Recognition of a Mesoplasma Fur family regulator by a minibinder

The target, a Fur family transcriptional regulator from Mesoplasma: MKRHLTEEQQAAYDSIIQVLKDKGIKITKVRESIIEMLLMNEHATTSEIVKSLKDELDNVNTASVYNTLDLLLAEHIVSANTFNGKQICYEIVERNTIHFSCIKCDRVYHIRSDEIEEKSFKDLEKLGDSIGFKMDHFKIECHGTCQSCLLKEHKQERKGAKA

The starting minibinder, 75 residues long: SSKLERMFEIAYNYMKERGFAEGDIDYLKFMYEKLSKLYEKGSGEERRELEKKFKRFSLRAANNPEVKRELREVN

Modelled complex:
């Protein structure tokens, strides 16, 4: 593999591989490449994943890509979203990361906060305990309007808006 | 089953209307066809596993609250 992972990405890769091995999941070249690709990119569609793997590997089976993504989803290593409403996007689950999604332009911002994650886990764990629910993990998604879109709304609301 | 067919129709029509990539639409069709066969002659375990995948994929593709609700109500 000629890909260059940063030290942080390599640590995440090694951790993910160990989780899969601990669960008895076979580590194939396709599975390694998908994990590397997702670590190097903020998110990817299935089409982007297949294209990237075909550039690197011979005889990539589209079904094996979907099977791998389903497996990674089931293990909570990967999450899926359709922020633009037209494509399923996959990304590595990053602990302590909050997603801010703009409902106007569909842009997604990622903000990391270990403090919010720790406080939220404790509060949510208490709520889960009250109904006998054992919480393993959670994620936070916020929906609203980004600064760029707010500025556009302000311009359109000005008196004498151009036609 | 009629439930499987209904779920497929909802997800398929949504994805076609929204212009999803053919690879995603083809994968939905693949799962639907395989599930149809498993309902007739397949093992219960393989059928249940594929049914979970089909439902999860359909819900992931339908990023529309009302379509998601419709898919969930079929079940």
């Amino acid at each position: 593999m000629k890909r260059h992972l940063t030290e942080e990405q390599q640590a995440a890769y090694d951790s993910i591989i160990q989780v899969l091995k601990d669960k008895g999941i076979k580590i194939t070249k396709v599975r390694e490449s998908i994990i590397e690709m997702l670590l190097m990119n903020e998110h990817a569609t299935t089409s982007e994943i297949v294209k990237s793997l075909k550039d690197e590997l011979d005889n990539v089976n589209t079904a094996s890509v979907y099977n791998t993504l389903d497996l990674l989803l089931a293990e909570h290593i990967v999450s899926a979203n359709t922020f633009n409403g037209k494509q399923i996007c996959y990304e590595i689950v990053e602990r302590n990361t909050i997603h801010f999604s703009c409902i106007k332009c569909d842009r997604v911002y990622h903000i990391r906060s270990d403090e919010i994650e720790e406080k939220s886990f404790k509060d949510l764990e208490k709520l889960g305990d009250s109904i006998g629910f054992k919480m393993d993990h959670f994620k936070i998604e916020c929906h609203g309007t980004c600064q760029s879109c707010l500025l556009k709304e302000h311009k359109q609301e000005r008196k004498g808006a151009k036609a | 089953s009629s439930k499987l067919e209904r779920m497929f129709e909802i997800a398929y029509n949504y994805m076609k209307e929204r212009g999803f990539a053919e690879g995603d639409i083809d994968y939905l069709k693949f799962m639907y066809e395989k599930l149809s066969k498993l309902y007739e002659k397949g093992s219960g375990e393989e059928r249940r596993e594929l049914e979970k995948k089909f439902k999860r994929f359909s819900l992931r593709a339908a990023n529309n609250p009302e379509v998601k609700r419709e898919l969930r109500e079929v079940n």

The site on the target spans a helical surface bearing Tyr66, Asp70 and Leu73, a strand bearing Ala80, and a loop region from Thr82 to Ile88. The binder meets that loop with its first helix and the turn after it, sets its second helix against target Tyr66, and reaches from target Asp70 to Ile88 with its third.

All structures and binding outcomes described here are computed predictions, not measurements. Mutations always refer to the binder, and each variant is compared with its parent, the best design up to that point.

1. In p.Phe20Gln/p.Tyr27Val/p.Ala61Met, three contact residues change. Binder Phe20 lies against target Gly85, Lys86 and Gln87, Tyr27 touches target Tyr66 and hydrogen-bonds to Asp70, and Ala61 meets target Ile88. Predicted binding is weaker. No reliable pose emerges, so the loss of two aromatic rings cannot be separated from the added bulk at position 61.

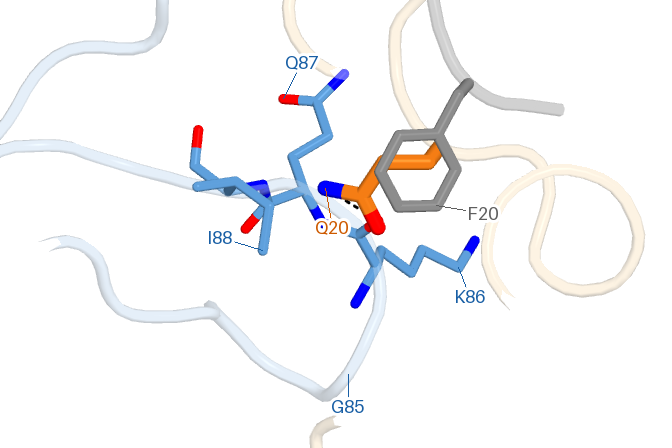
The p.Phe20Gln site, with the old side chain in gray, the new one in orange, and target Gly85 to Ile88 in blue. Here and below, any dashes link polar atoms that lie close in one sampled model; the text counts only contacts that most of the models share.

2. The variant p.Arg18Ser/p.Ala21Gln replaces an arginine hydrogen-bonded to the target Gly85 backbone and an alanine that grazes target Ser47. Predicted affinity is essentially unchanged, and the parent stays. Gln21 hydrogen-bonds to target Ser47 and Gln87 and pairs with the Lys86 backbone, while Ser18 hardly reaches the loop. The gain and the loss may cancel, or neither may matter much.

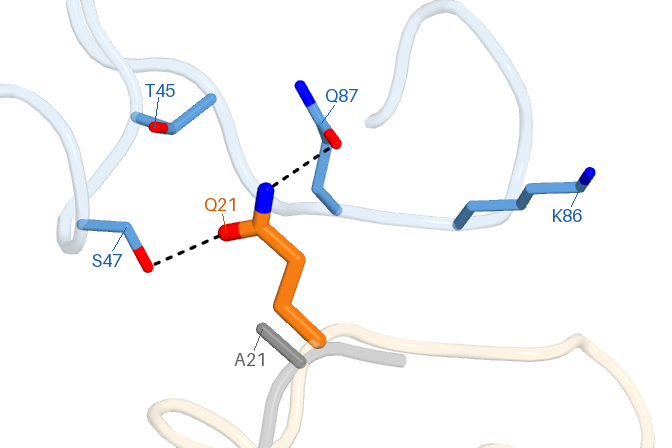
The p.Ala21Gln mutation beside target Thr45, Ser47, Lys86 and Gln87.

3. Before p.Asp24Thr/p.Tyr27Val/p.Arg60Gln, binder Asp24 and Tyr27 both engage target Tyr66, while binder Arg60 forms a salt bridge with target Asp70 and rests on Leu73 and Ala80. Predicted affinity decreases. The binder cannot be placed with confidence, and any of the three mutations could be responsible.

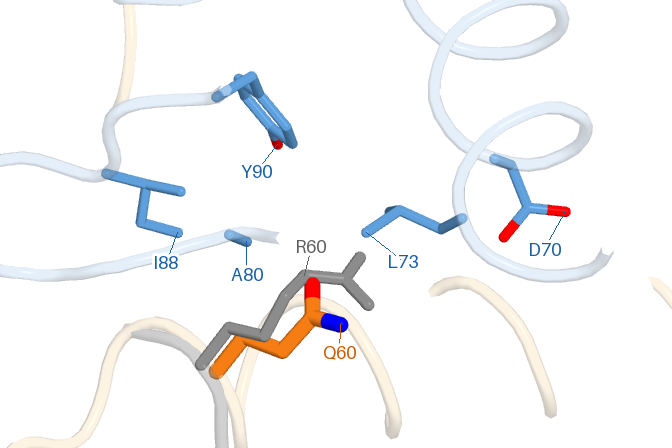
The p.Arg60Gln mutation among target Asp70, Leu73, Ala80, Ile88 and Tyr90.

4. The single mutation p.Arg60Lys exchanges the partner of target Asp70 for another positively charged residue. Predicted binding is weaker, and the pose becomes uncertain. Charge alone apparently does not reproduce what arginine, with its broad, flat guanidinium group, provides in this parent.

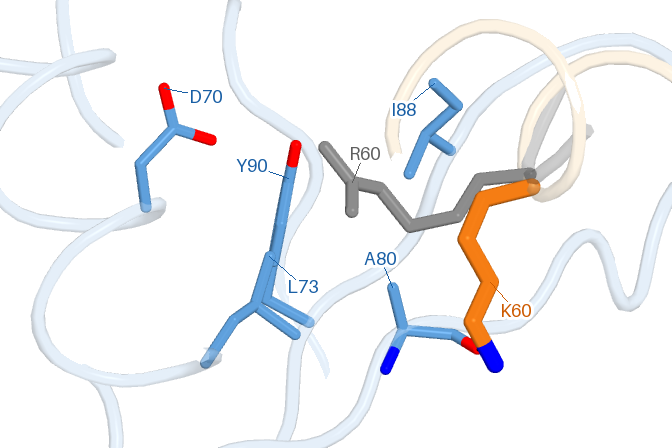
The p.Arg60Lys mutation with target Asp70, Leu73 and Ala80.

5. With p.Gly23Ile, a side chain appears in the second helix where glycine offers only a backbone hydrogen bond to target Tyr66. Predicted binding is much stronger, and this variant becomes the parent. Ile23 keeps that bond and nestles against target Thr46, Ser47, Val50 and Thr62. Burying a branched hydrocarbon against valine and threonine methyl groups probably explains the gain. Elsewhere, binder Phe57 gains contact with target Tyr66, while binder Tyr27 loses its bond to target Asp70.

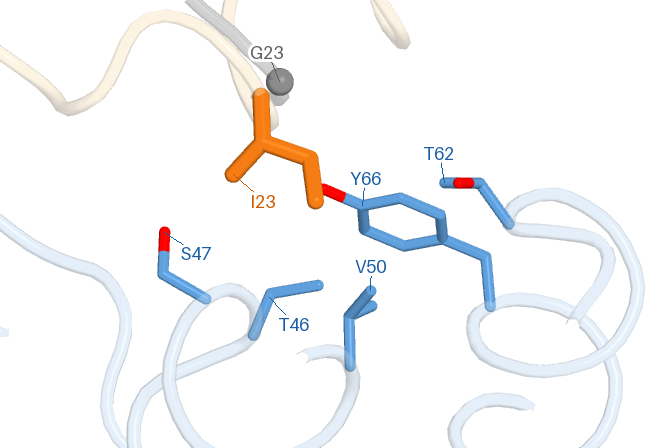
The p.Gly23Ile mutation with target Thr46, Ser47, Val50, Thr62 and Tyr66.

6. In p.Arg60Phe, an aromatic ring replaces the arginine that pairs with target Asp70 and lies along Leu73, Ala80 and Ile88. Predicted affinity decreases. Of these partners, Phe60 retains only Ala80, and binder Ile23 loses touch with target Val50. The rigid ring seems to fit this surface poorly and may disturb packing farther away.

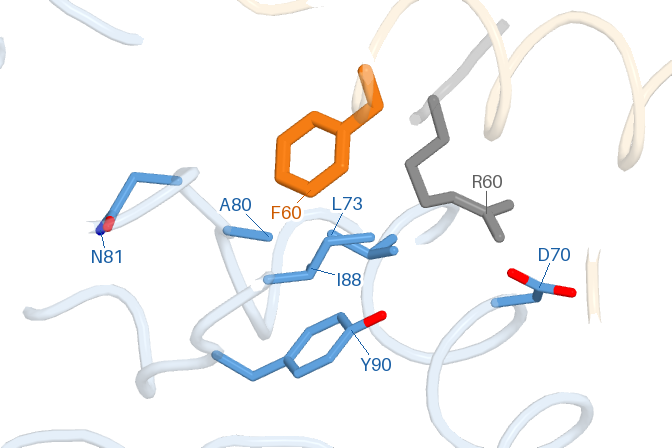
The p.Arg60Phe mutation near target Asp70, Leu73, Ala80 and Ile88.

7. The mutation p.Ile23Ser puts a small polar residue where isoleucine covers target Thr46, Ser47, Val50 and Thr62. Predicted affinity decreases sharply. Ser23 hydrogen-bonds to target Ser47 and preserves the backbone bond to Tyr66, but the packing is gone. A hydrogen bond appears to be a poor substitute for nonpolar burial here.

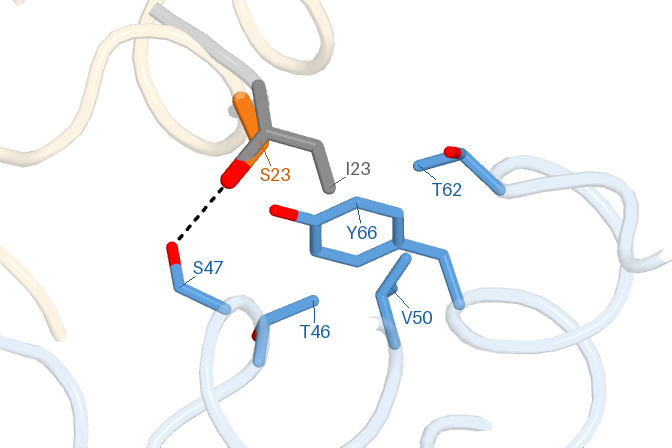
The p.Ile23Ser mutation facing target Thr46, Ser47, Val50 and Thr62.

8. The variant p.Ala21Gln/p.Lys53Glu/p.Phe57Tyr changes an alanine grazing target Ser47 and Lys86, a lysine hydrogen-bonded to target Asn67, and a phenylalanine against target Tyr66 and Ile88. Predicted binding is about as strong as before, and the mutations are not retained. In a shifted pose, Gln21 bonds to target Ser47, Lys86 and Gln87, Glu53 meets target Leu73 and Ala74, and Tyr57 keeps target Ile88. Binder Arg60 loses its salt bridge, so new contacts may merely offset old ones.

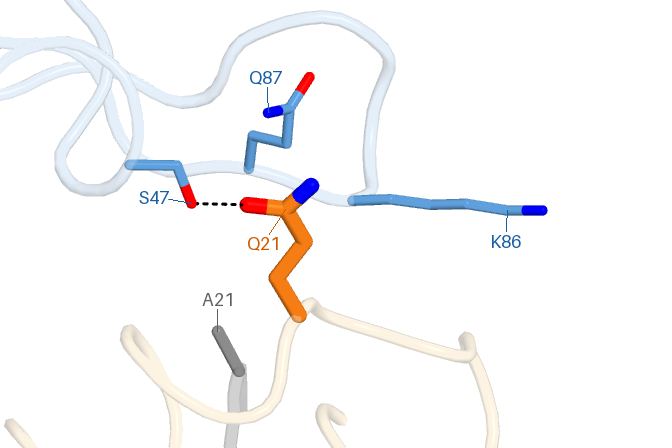
The p.Ala21Gln mutation with target Ser47, Lys86 and Gln87.

9. In p.Phe20Met/p.Ile23Phe/p.Asp24Tyr, the residues replaced are the phenylalanine on the target loop, the isoleucine on the patch around target Val50, and the aspartate hydrogen-bonded to target Thr46 and Tyr66. Predicted binding is far weaker, with no dependable pose. Adjacent aromatic rings at positions 23 and 24 may crowd the interface, although no single cause is isolated.

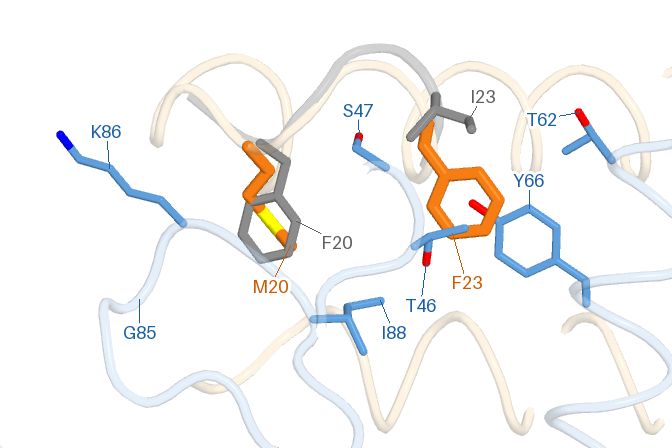
The p.Ile23Phe and p.Phe20Met mutations laid onto the parent's pose, near target Thr46, Tyr66, Lys86 and Ile88.

10. The pair p.Phe20Met/p.Arg60Glu alters the ring spanning target Gly85 to Ile88 and the arginine paired with target Asp70. Predicted affinity decreases. Met20 touches target Lys86 and Ile88, Glu60 touches only target Ala80, and binder Ile23 slips off target Val50. A negative charge near target Asp70 is a plausible cause, though the methionine's share is unknown.

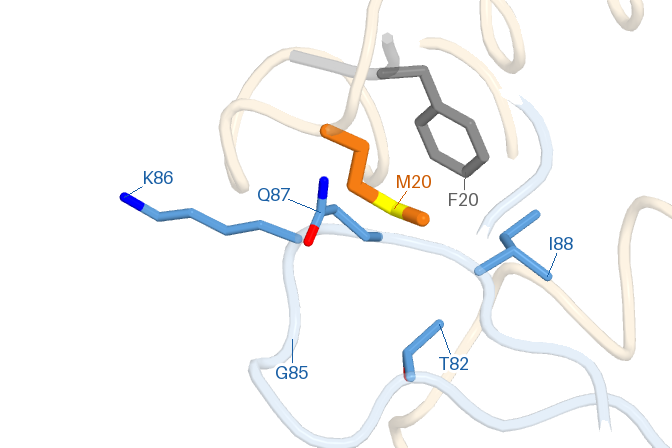
The p.Phe20Met mutation beside target Thr82 and Gly85 to Ile88.

11. The variant p.Phe20Met/p.Tyr27His/p.Asn63Ala changes the same loop-facing phenylalanine, the tyrosine resting on target Tyr66, and an asparagine hydrogen-bonded to target Thr82. Predicted binding is stronger, and all three mutations pass into the new parent. Met20 lies against target Lys86, His27 against target Tyr66, and Ala63 against target Thr82. Binder Asp24 now reaches target Ile88, and the binder Arg60 backbone bonds to target Thr82. Since other contacts are lost, the gain has no obvious explanation and cannot be assigned to one mutation.

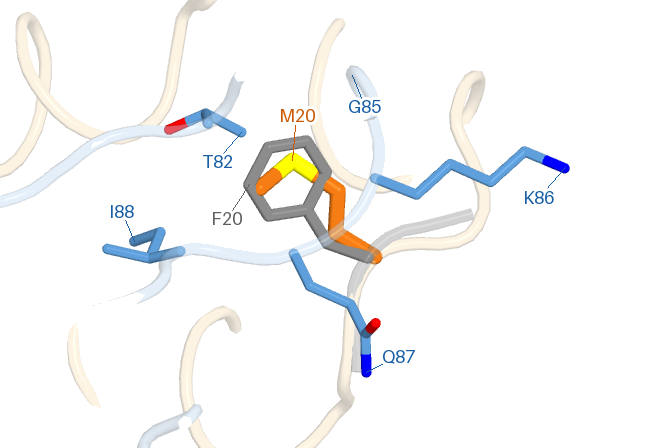
The p.Phe20Met mutation with target Thr82, Gly85, Lys86, Gln87 and Ile88.

12. Before p.Asp24Trp/p.Phe57Lys/p.Arg60Leu, the aspartate bonds to target Thr46 and Tyr66, the phenylalanine lies on target Tyr66, and the arginine pairs with target Asp70. All three touch target Ile88. A large decrease in predicted affinity follows, and the pose is unresolved. Bulk at position 24 or charge at position 57 could each disrupt this cluster, as might the leucine.

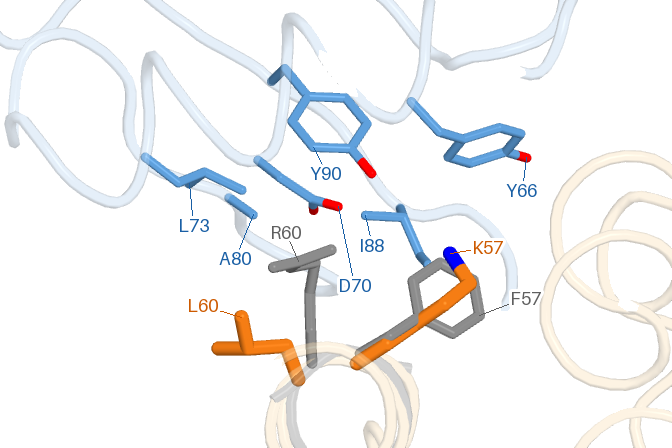
The p.Arg60Leu and p.Phe57Lys mutations laid onto the parent's pose, with target Tyr66, Asp70, Leu73 and Ile88.

13. On its own, p.Arg60Ala trims the side chain that contacts target Asp70, Leu73, Ala80, Ile88 and Tyr90. Predicted affinity holds roughly steady, and the parent keeps its arginine. Ala60 only brushes target Ala80, but the pose shifts: the backbones of binder Arg18 and Ala21 bond to target Lys86, and binder Ile23 trades target Val50 for Tyr66. These adjustments may compensate, and the salt bridge appears dispensable in this parent.

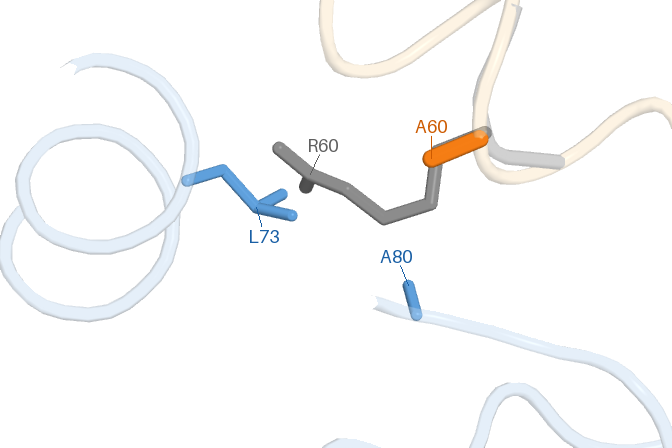
The p.Arg60Ala mutation near target Leu73 and Ala80, with the parent laid onto the new pose.

14. The variant p.Asp24Leu/p.Arg60His/p.Ala63Leu replaces the aspartate bonded to target Thr46 and Tyr66, the arginine at target Asp70, and the alanine on target Thr82. Predicted binding is much weaker, and no trustworthy pose is found. Leucine cannot make the aspartate's side-chain hydrogen bonds, which may contribute, but the other mutations remain possible causes.

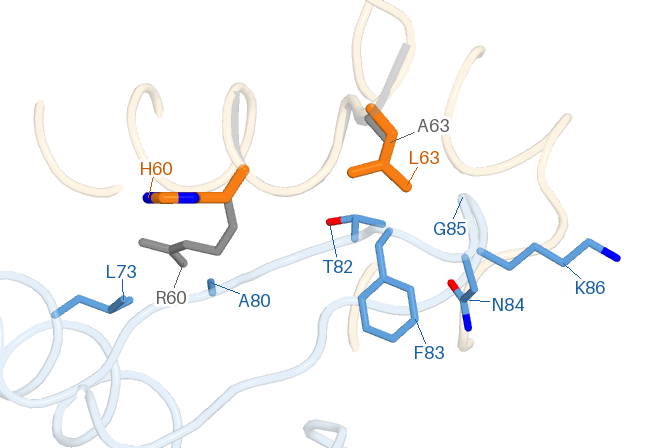
The p.Arg60His and p.Ala63Leu mutations laid onto the parent's pose, with target Leu73, Ala80 and Thr82 to Lys86.

15. Both mutations in p.Lys53Val/p.Phe57Tyr fall in the third helix, where the lysine skims target Asn67 and Asp70 and the phenylalanine contacts target Tyr66 and Ile88. Predicted affinity decreases steeply, leaving the binder's placement uncertain. Tyr57 is tolerated in variant 8, so valine's low helix propensity or the different surrounding sequence may be responsible.

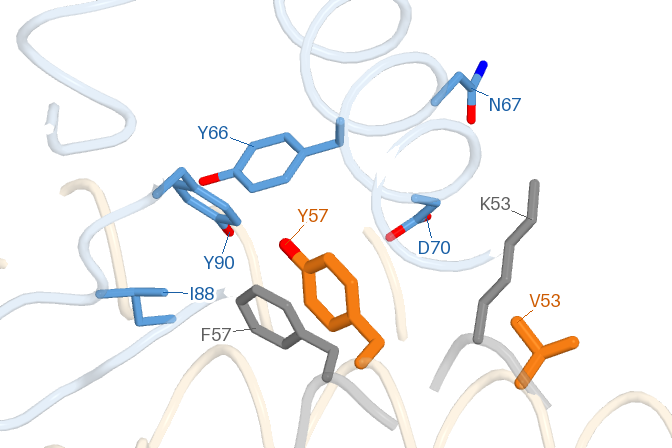
The p.Lys53Val and p.Phe57Tyr mutations laid onto the parent's pose, near target Tyr66, Asn67, Asp70 and Ile88.

16. In p.Arg18Lys/p.Ile23Asp/p.Phe57Trp, the outgoing arginine bonds to target Gly85, the isoleucine covers target Thr46 and Val50, and the phenylalanine meets target Tyr66 and Ile88. Predicted binding is weaker. The pose moves, with Lys18 scarcely touching the loop and Trp57 hydrogen-bonding to target Asp70. Asp23 bonds to target Ser47 but leaves Val50. This echoes Ser23 and again suggests a cost to polarity here, although the mutation is not isolated.

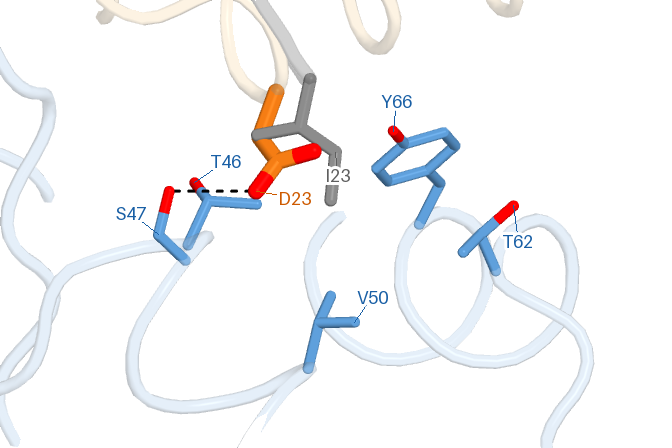
The p.Ile23Asp mutation among target Thr46, Ser47, Val50, Thr62 and Tyr66.

17. The variant p.Tyr14His/p.Asp24Asn/p.Arg60Met changes a tyrosine in marginal contact with target Gly85, the aspartate at target Thr46 and Tyr66, and the arginine at target Asp70. Predicted affinity decreases greatly, and no pose is well defined. Asparagine resembles aspartate in shape, so charge at position 24 may matter, but the accompanying mutations prevent a firm conclusion.

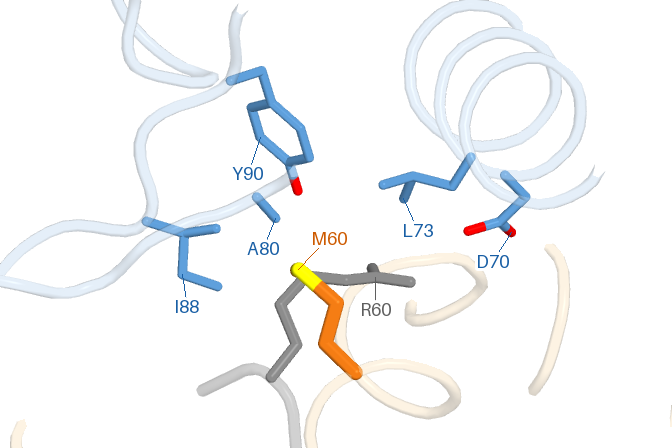
The p.Arg60Met mutation laid onto the parent's pose, with target Asp70, Leu73, Ala80, Ile88 and Tyr90.

18. The pair p.Arg18Gln/p.Ser58Ala replaces the arginine bonded to the target Gly85 backbone and a third-helix serine with no persistent target contact. Predicted affinity increases, and both mutations are kept. Gln18 preserves the bond to target Gly85, and its backbone and that of binder Ala21 bond to target Lys86. Binder Asp24 exchanges its bond to target Tyr66 for one to the Ile88 backbone, while binder Phe57 loses its packing. A closer fit to the loop or helix stabilization by alanine could account for the gain.

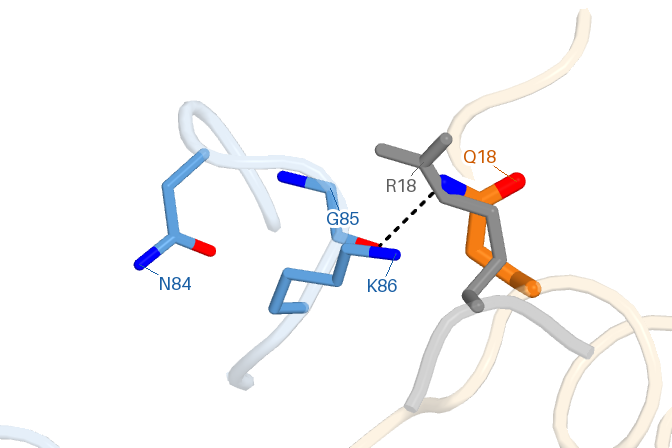
The p.Arg18Gln mutation beside target Asn84, Gly85 and Lys86.

Variant 18 is the best design overall, with a confidently modelled interface and much stronger predicted binding than the starting binder. It carries p.Arg18Gln/p.Phe20Met/p.Gly23Ile/p.Tyr27His/p.Ser58Ala/p.Asn63Ala.

Its sequence: SSKLERMFEIAYNYMKEQGMAEIDIDHLKFMYEKLSKLYEKGSGEERRELEKKFKRFALRAAANPEVKRELREVN

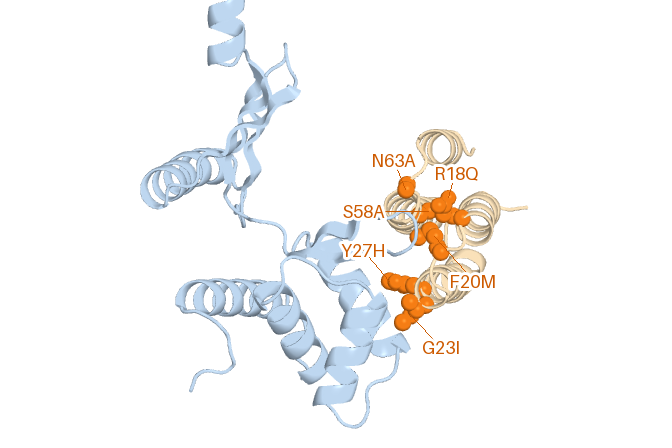
The final complex, with the target in pale blue, the binder in pale orange, and side chains that differ from the start as orange spheres.

The predictions most clearly favor a branched nonpolar side chain at binder position 23, where isoleucine covers target Thr46, Val50 and Tyr66. Glycine and serine are far poorer, and variants containing aspartate or phenylalanine there also lose ground. Next to it they favor keeping Asp24, which bonds to target Thr46 and the Ile88 backbone. Every replacement accompanies weaker predicted binding, though always alongside other mutations. The second helix continues the interface, with His27 at target Tyr66 and Asp70, Phe30 at target Ala63, Tyr66 and Asn67, Met31 at target Asp70, and Lys34 at target Asn67.

At the target loop, the favored arrangement combines packing by binder Met20 with hydrogen bonds from binder Gln18 and Ala21 to the target backbone. Support for Gln18, Met20, His27, Ala58 and Ala63 comes only from combined mutations. At binder position 60, arginine on target Leu73 and Ala80 is a sound choice, although its salt bridge is absent from the final model and alanine does about as well in one parent. Lysine and phenylalanine there each decrease predicted affinity. Above all, the predictions argue against giving up nonpolar packing at position 23 for a hydrogen bond, and against assuming that added polar contacts, such as those of binder Gln21, will improve a design.